# An antibody Fv against a DUF2188 domain

A helical glutamate marks this site on the DUF2188 domain-containing protein from Actinomycetes. In the starting complex it hydrogen-bonds to a histidine and a tyrosine of the antibody. All structures and effects on binding here are computed, reflecting a model's assessment of the interface rather than measurement.

Target: MADNAWYWTFEDASGTPVEVSADFAGSTFVDQAEAEAWVGEVFADLAAEGVDSVTLFEGDRKVYGPMSLHA

Starting Fv: VH: EVQLVESGAEVKKPGSSVKVSCKASGYTFTQPFLHWVRQAPGQGLEWMGGIFPFNGFSYYAQKFQGRVTITADESTSTAYMELSSLRSEDTAVYYCARRVGRGGKLRDVWGQGTTVTVSS VL: QSALTQPASVSGSLGQSVTISCTGTSSYNVGLGPVSWYQQHPGKAPNLMIYESNRASGVSNRFSGSKSGNTASLTISGLQAEDEADYYCSSYDDSDNRVFGGGTKLTVL

Backbone model:
Amino acid sequence: MADNAWYWTFEDASGTPVEVSADFAGSTFVDQAEAEAWVGEVFADLAAEGVDSVTLFEGDRKVYGPMSLHA
Amino acid sequence: EVQLVESGAEVKKPGSSVKVSCKASGYTFTQPFLHWVRQAPGQGLEWMGGIFPFNGFSYYAQKFQGRVTITADESTSTAYMELSSLRSEDTAVYYCARRVGRGGKLRDVWGQGTTVTVSS
Amino acid sequence: QSALTQPASVSGSLGQSVTISCTGTSSYNVGLGPVSWYQQHPGKAPNLMIYESNRASGVSNRFSGSKSGNTASLTISGLQAEDEADYYCSSYDDSDNRVFGGGTKLTVL
Repeated sequence: MADNAWYWTFEDASGTPVEVSADFAGSTFVDQAEAEAWVGEVFADLAAEGVDSVTLFEGDRKVYGPMSLHA
Repeated sequence: EVQLVESGAEVKKPGSSVKVSCKASGYTFTQPFLHWVRQAPGQGLEWMGGIFPFNGFSYYAQKFQGRVTITADESTSTAYMELSSLRSEDTAVYYCARRVGRGGKLRDVWGQGTTVTVSS
Repeated sequence: QSALTQPASVSGSLGQSVTISCTGTSSYNVGLGPVSWYQQHPGKAPNLMIYESNRASGVSNRFSGSKSGNTASLTISGLQAEDEADYYCSSYDDSDNRVFGGGTKLTVL
């Protein structure tokens, strides 16, 4: 489990990948806590770009998700 | 000023349940994930689980799966951790904590801790 | 038993440097995952100091973290009286559970 980047994938309401703006695209994190802090700050902006849910990965491994960005 | 204030100390009998509250202020409650960590007397720290308060998405340490439930109430800015089937080994200080910021600017905010004593 | 091993105690004199180690014990030849360090003063909640090689917001540059193979290290330079505390390393196990080391008591002489 060591040495892999942590990142989110972004999905629309149908579960299809969503292209997000450069401010969010390609973001990677050193650990789960950093990834969670990031999404907690930007989830409203992601939703405004059409992201319905996010899924957390460490390299090829799915950690959890999809997690809805709607209440 | 970001603060997490936990409920008061509890004395419980084996086999019962405890529900500890964690009230947030000074920030948007729904944004950051919130985690629960406990510390038995004279022992180290033990992570129990976390929650995204905005939508209630929660996940748990494998050791506590089935015994712990973490919830959040947005209207009162309060998170809860309920631990069932209590045993003497569950005697500990229970902390809520959240990590805020991003990209080289992360920090933690912790509650003051809630002492739970399990004795017959 | 913790999957992360720390020395029970370390000591150093004012102005000197100390290093606290954190070694994975769960499997051979597997490197540590992301490592964080927490400081805890008596009667207080833990405080995040280091996550991987980064200092948490507001943490003095006297604190630094490094990792090599299966061992992470917290180095505290220019020791001050207020550095006397318990220090915990933290990482993730194969099931994505956050795990902590047993803690190290730092005494400043």

Numbering is sequential along each chain. Binder residues are labelled HC (heavy chain) or LC (light chain); unlabelled residues, such as that glutamate, Glu36, are the target's. Each candidate is built on the running best, initially the starting Fv.

## CDR-H1 and the target helix

Candidate 1 combines HC threonine 30 to tyrosine, HC phenylalanine 33 to arginine and LC leucine 32 to glutamine. I'd call it a heavy loser for predicted binding. HC Phe33 originally lies against Glu36, Val39 and Met67, while the other two residues contribute little contact. Arginine may suit that partly nonpolar patch poorly, but the candidate cannot be placed reliably, and no mutation is isolated.

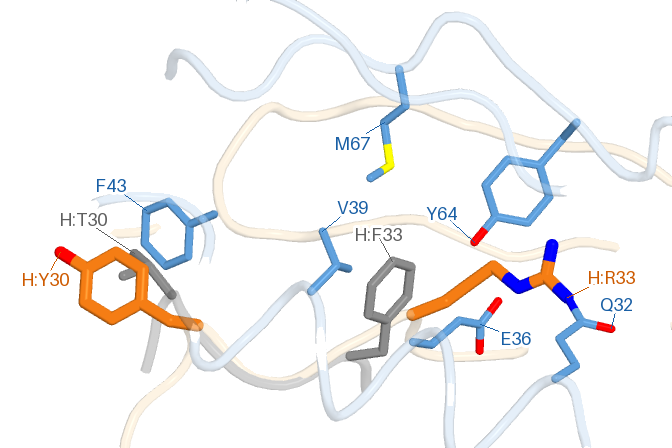
HC phenylalanine 33 to arginine and threonine 30 to tyrosine, with old side chains gray, new ones orange, and target residues including Glu36, Phe43 and Met67 blue. Here and below, any dashes link polar atoms that lie close in one sampled model; the discussion ignores those that don't recur across predictions.

Candidate 2 changes HC proline 32 to alanine. Engineered into the running best, the mutation tightens predicted binding and is kept. Neither side chain touches the target consistently. Elsewhere, Gly40 trades HC Gln31 for HC Phe52, and LC Tyr92 reaches Trp6. Removing proline's backbone constraint may let nearby residues settle differently.

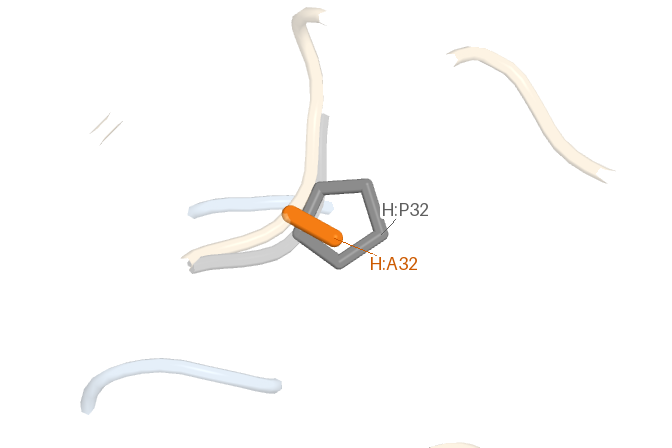
HC proline 32 to alanine, with no target residue near enough to draw.

Candidate 3 changes HC phenylalanine 33 to alanine, HC phenylalanine 54 to leucine and HC phenylalanine 57 to alanine. Against the running best, it likely loses badly on modelled binding. HC Phe33 and HC Phe57 share Tyr64 and Met67, while HC Phe54 covers Phe43 and the tail from Leu69 to Ala71. The candidate has no dependable pose, plausibly because so much aromatic surface disappears at once.

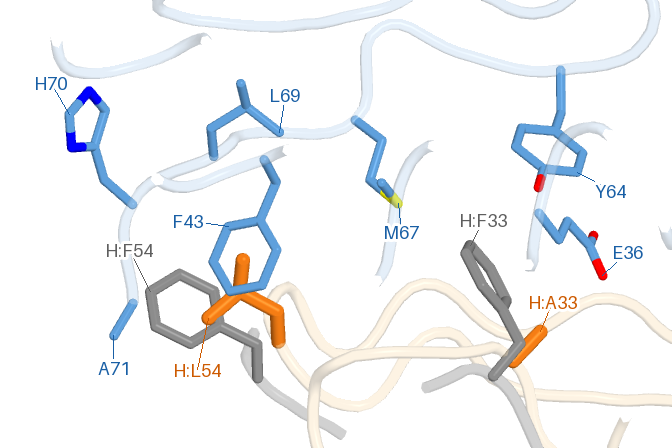
HC phenylalanine 54 to leucine and phenylalanine 33 to alanine, overlaid on the earlier pose near Glu36, Phe43 and Met67.

Candidate 4 isolates HC phenylalanine 33 to alanine. As far as predicted binding goes, it is detrimental. The ring spans Glu36, Tyr64 and Met67, whereas the methyl group reaches only Glu36. HC Phe52 exchanges Gly40 and Phe43 for Glu36 and Val39, perhaps filling the vacancy at the expense of its own contacts.

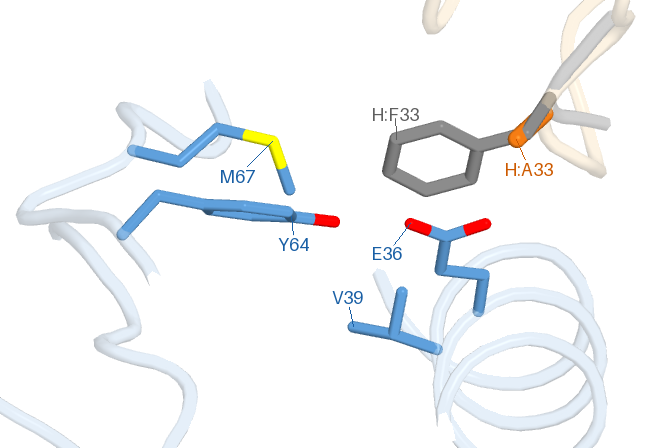
HC phenylalanine 33 to alanine beside Glu36, Val39, Tyr64 and Met67.

## CDR-H2 and CDR-H3

Candidate 5 brings HC glutamine 31 to aspartate, HC phenylalanine 57 to tryptophan and HC arginine 99 to tryptophan. I'd call it a winner for predicted binding, and all three carry forward. HC Asp31 only brushes Phe43, where glutamine rested firmly, and HC Trp57 retains Tyr64 and Met67. HC Trp99 gives up arginine's salt bridge to the target's Asp31 but stays against Ala33. A broad ring may cover that methyl group well, though the credit cannot be divided.

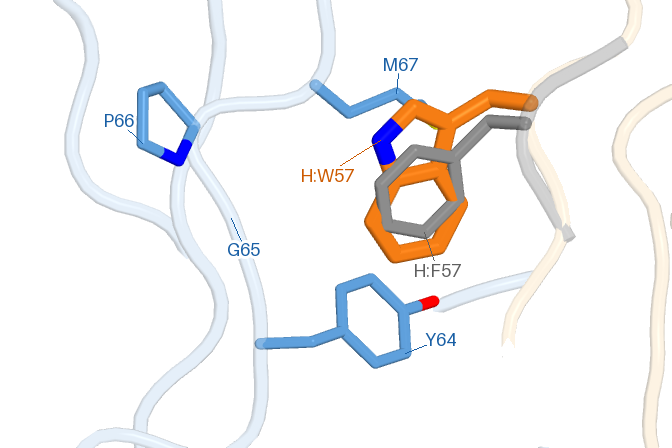
HC phenylalanine 57 to tryptophan beside Tyr64 through Met67.

Candidate 6 pairs HC tyrosine 59 to lysine with HC valine 100 to threonine. Engineered into the running best, they greatly loosen predicted binding, leaving the pose uncertain. HC Tyr59 hydrogen-bonds to Gln32 and Glu36 and leans on Tyr64; HC Val100 merely skims the helix. Lysine complements Glu36 in charge but probably cannot reproduce a hydroxyl held on a rigid ring. The threonine may also contribute.

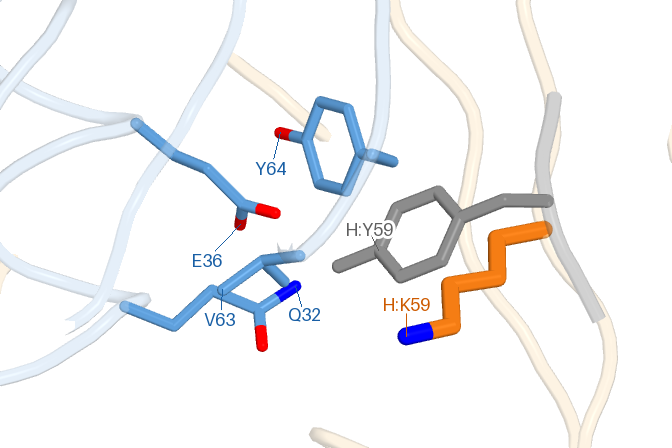
HC tyrosine 59 to lysine among Gln32, Glu36, Val63 and Tyr64.

Candidate 7 combines HC phenylalanine 54 to glycine, HC tryptophan 57 to asparagine and LC arginine 98 to leucine. Against the running best, it likely loses heavily on computed binding. No trustworthy complex emerges. LC Arg98 only grazes the target, so removing the rings over Phe43, Tyr64 and Met67 seems the likelier cause.

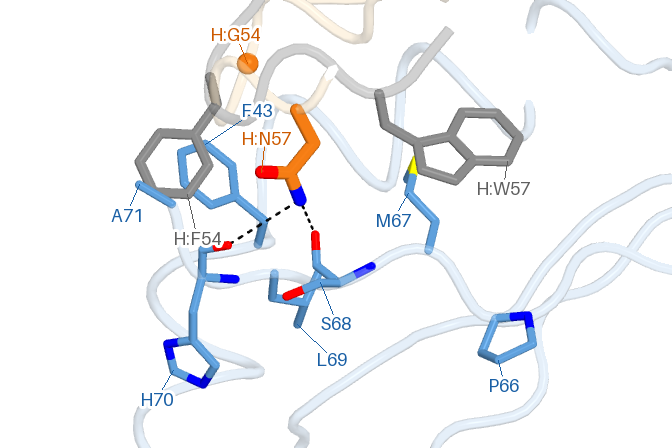
HC tryptophan 57 to asparagine and phenylalanine 54 to glycine near Phe43 and Pro66 through Ala71.

## CDR-L3 and the surface around Gln32

Candidate 8 changes LC tyrosine 92 to phenylalanine. As far as predicted binding goes, it is strongly detrimental. The ring keeps Gln32 but exchanges Trp6 for Asp31, and HC Trp99 loses Ala33. Only a hydroxyl is removed, suggesting that it helps position the ring. The tyrosine shows no hydrogen bond to the target here, however, so the contacts do not fully explain the penalty.

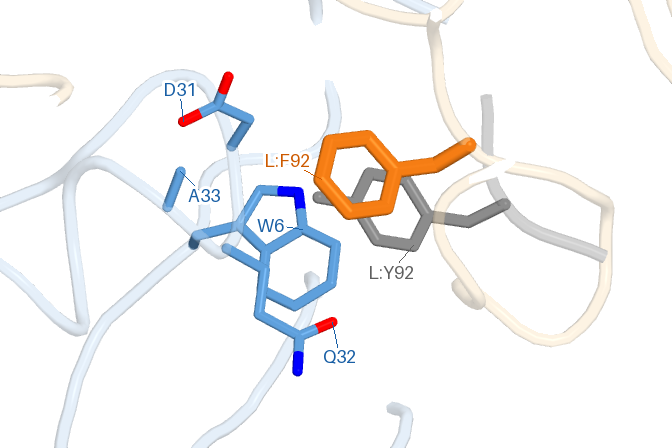
LC tyrosine 92 to phenylalanine near Trp6, Asp31, Gln32 and Ala33.

Candidate 9 joins HC phenylalanine 54 to isoleucine, HC tyrosine 59 to leucine and LC tyrosine 92 to methionine. I'd call it a loser for predicted binding, by a wide margin. Isoleucine keeps Phe43 but releases the tail, leucine cannot hydrogen-bond to Gln32 or Glu36, and methionine moves to Arg61 and Val63. The binder shifts, and HC Phe33 and HC His35 both lose Glu36. Together, the replaced rings may hold the Fv in register.

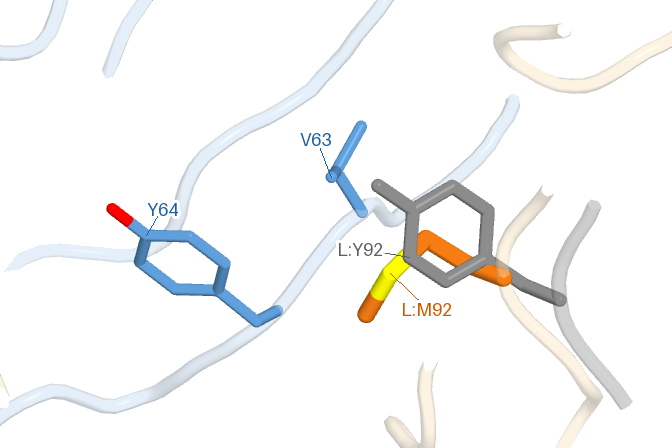
LC tyrosine 92 to methionine near Val63 and Tyr64, with the old binder overlaid on the new pose.

Candidate 10 pairs HC tryptophan 57 to phenylalanine with LC arginine 98 to tyrosine. Engineered into the running best, they greatly tighten predicted binding, and both are kept. The restored HC Phe57 still covers Tyr64 and Met67. LC Tyr98 settles against Gln32, whereas arginine only skirted Asp31 and Ala33. LC Asn97 now hydrogen-bonds to Gln32, and LC Tyr92 leaves that residue to lie against Arg61 and hydrogen-bond to Glu58. This network may outweigh the lost salt bridge between LC Asp96 and Arg61, although neither mutation is tested alone.

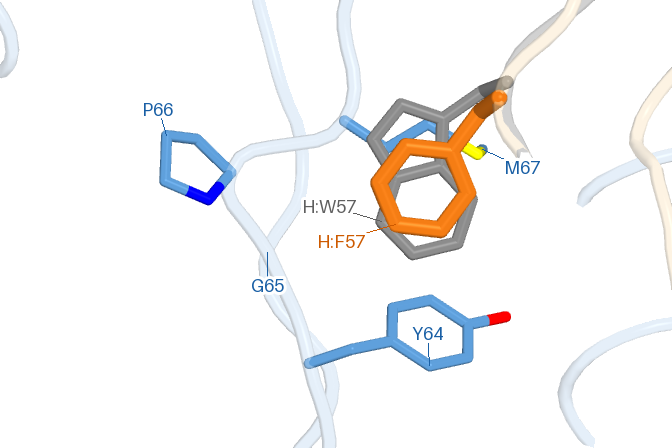
HC tryptophan 57 to phenylalanine beside Tyr64 through Met67.

Candidate 11 combines LC asparagine 54 to serine and LC tyrosine 92 to leucine. Against the running best, it likely loses badly on modelled binding. The serine gives up only a faint contact with Val30. Leucine retains Trp6 but trades Glu58 and Arg61 for Gln32, which LC Asn97 releases. As with phenylalanine, nonpolar bulk appears insufficient to replace this tyrosine.

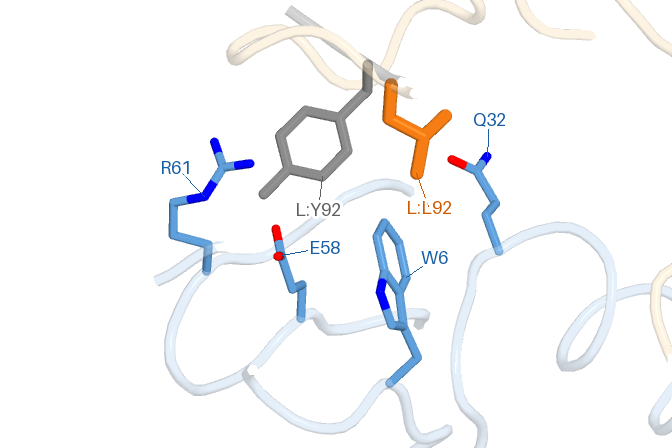
LC tyrosine 92 to leucine among Trp6, Gln32, Glu58 and Arg61.

Candidate 12 changes HC tryptophan 99 to asparagine. As far as predicted binding goes, it is detrimental. The short amide scarcely reaches Ala33, which the indole covers, and LC Tyr92 loses its hydrogen bond to Glu58. Since arginine also reaches Ala33, side-chain size may matter here.

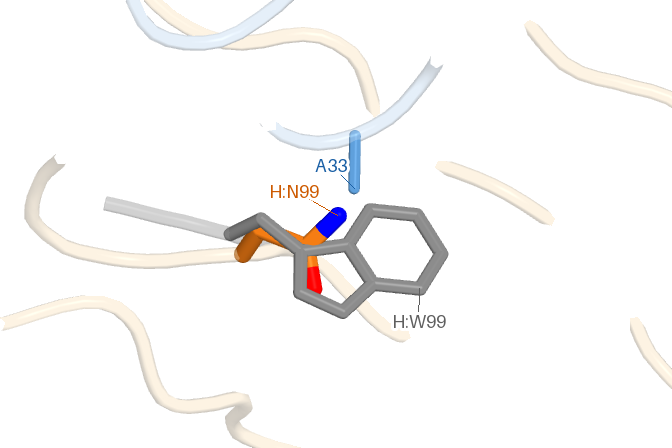
HC tryptophan 99 to asparagine opposite Ala33.

## Phe43 and the C-terminal tail

Candidate 13 changes HC phenylalanine 54 to threonine. I'd call it a heavy loser for predicted binding. Phenylalanine bridges Phe43 on the helix and Leu69, His70 and Ala71 in the tail; threonine keeps only His70. It is probably too short and polar for this largely hydrophobic patch.

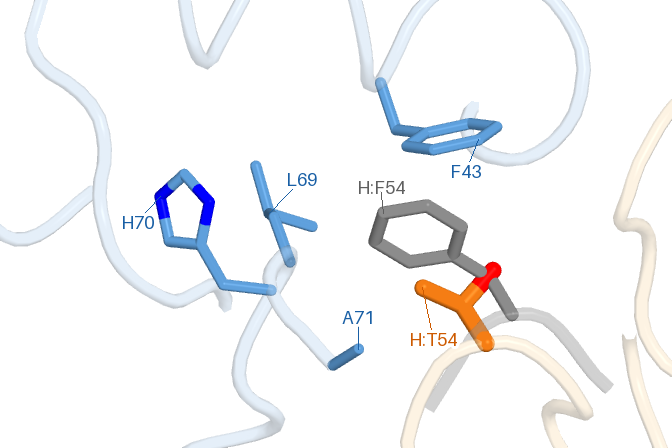
HC phenylalanine 54 to threonine beside Phe43, Leu69, His70 and Ala71.

Candidate 14 combines HC aspartate 31 to serine, HC phenylalanine 33 to serine and HC phenylalanine 54 to glycine. Engineered into the running best, they sharply loosen predicted binding, and no reliable placement remains. HC Asp31 is peripheral, but the rings cover Glu36, Met67, Phe43 and the tail. Shrinking either ring alone is unfavorable, so their joint removal probably dominates.

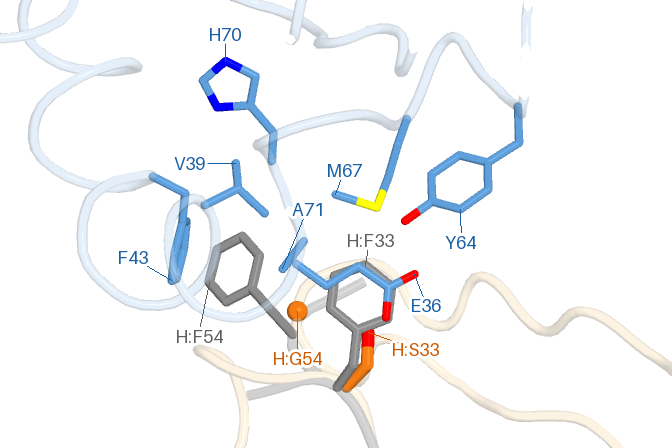
HC phenylalanine 54 to glycine and phenylalanine 33 to serine, overlaid on the earlier pose near Glu36, Phe43, Met67 and His70.

Candidate 15 pairs HC aspartate 31 to serine with HC phenylalanine 54 to leucine. Against the running best, it likely loses on computed binding. Serine brushes the same residues as aspartate, and leucine retains Phe43 and the tail, so local contacts do not explain the decline. Farther away, hydrogen bonds from LC Tyr92 to Glu58 and LC Asn97 to Gln32 disappear. The penalty is milder than with threonine, suggesting that leucine partly substitutes for the ring.

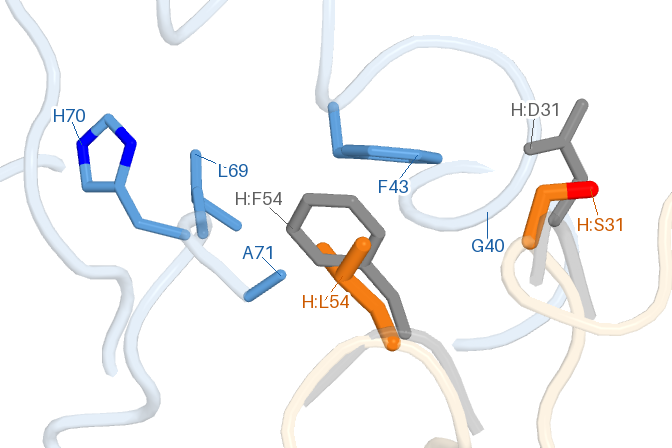
HC phenylalanine 54 to leucine and aspartate 31 to serine near Gly40, Phe43 and Leu69 through Ala71.

## The whole interface

Candidate 10 is the best overall, with a confidently modelled interface and far better predicted binding than the start. It carries HC glutamine 31 to aspartate, HC proline 32 to alanine, HC arginine 99 to tryptophan and LC arginine 98 to tyrosine.

Final Fv: VH: EVQLVESGAEVKKPGSSVKVSCKASGYTFTDAFLHWVRQAPGQGLEWMGGIFPFNGFSYYAQKFQGRVTITADESTSTAYMELSSLRSEDTAVYYCARWVGRGGKLRDVWGQGTTVTVSS VL: QSALTQPASVSGSLGQSVTISCTGTSSYNVGLGPVSWYQQHPGKAPNLMIYESNRASGVSNRFSGSKSGNTASLTISGLQAEDEADYYCSSYDDSDNYVFGGGTKLTVL

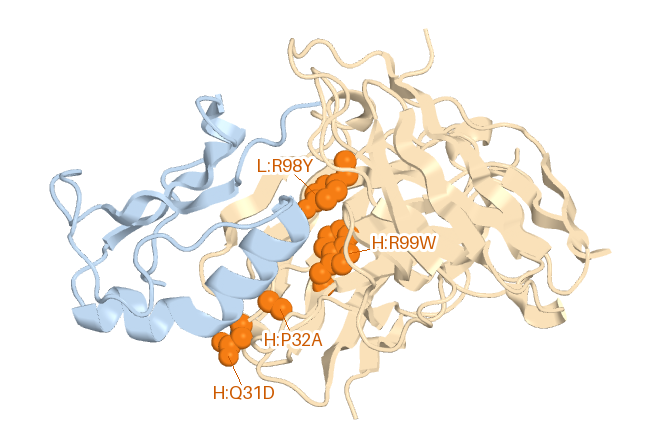
The final complex, with the target pale blue, the binder pale orange and side chains that differ from the start as orange spheres.

The predictions favor an aromatic surface over Phe43, Tyr64, Met67 and the tail, formed by HC Phe33, HC Phe52, HC Phe54 and HC Phe57. Single mutations support HC Phe33 and HC Phe54 directly, while HC position 57 accommodates phenylalanine or tryptophan. They also favor a large side chain at HC position 99 over Ala33, and alanine over proline at HC position 32.

The favored polar contacts come largely from rings too. HC His35 and HC Tyr59 meet Glu36, and LC Tyr98 joins LC Asn97 at Gln32, though none is tested alone. LC Tyr92 lies against Trp6 and bonds to Glu58, and even phenylalanine replaces it poorly. On these predictions, avoid removing that hydroxyl, shrinking HC Phe33 or HC Phe54, or assuming that a positive charge can replace a ring simply because the target is acidic.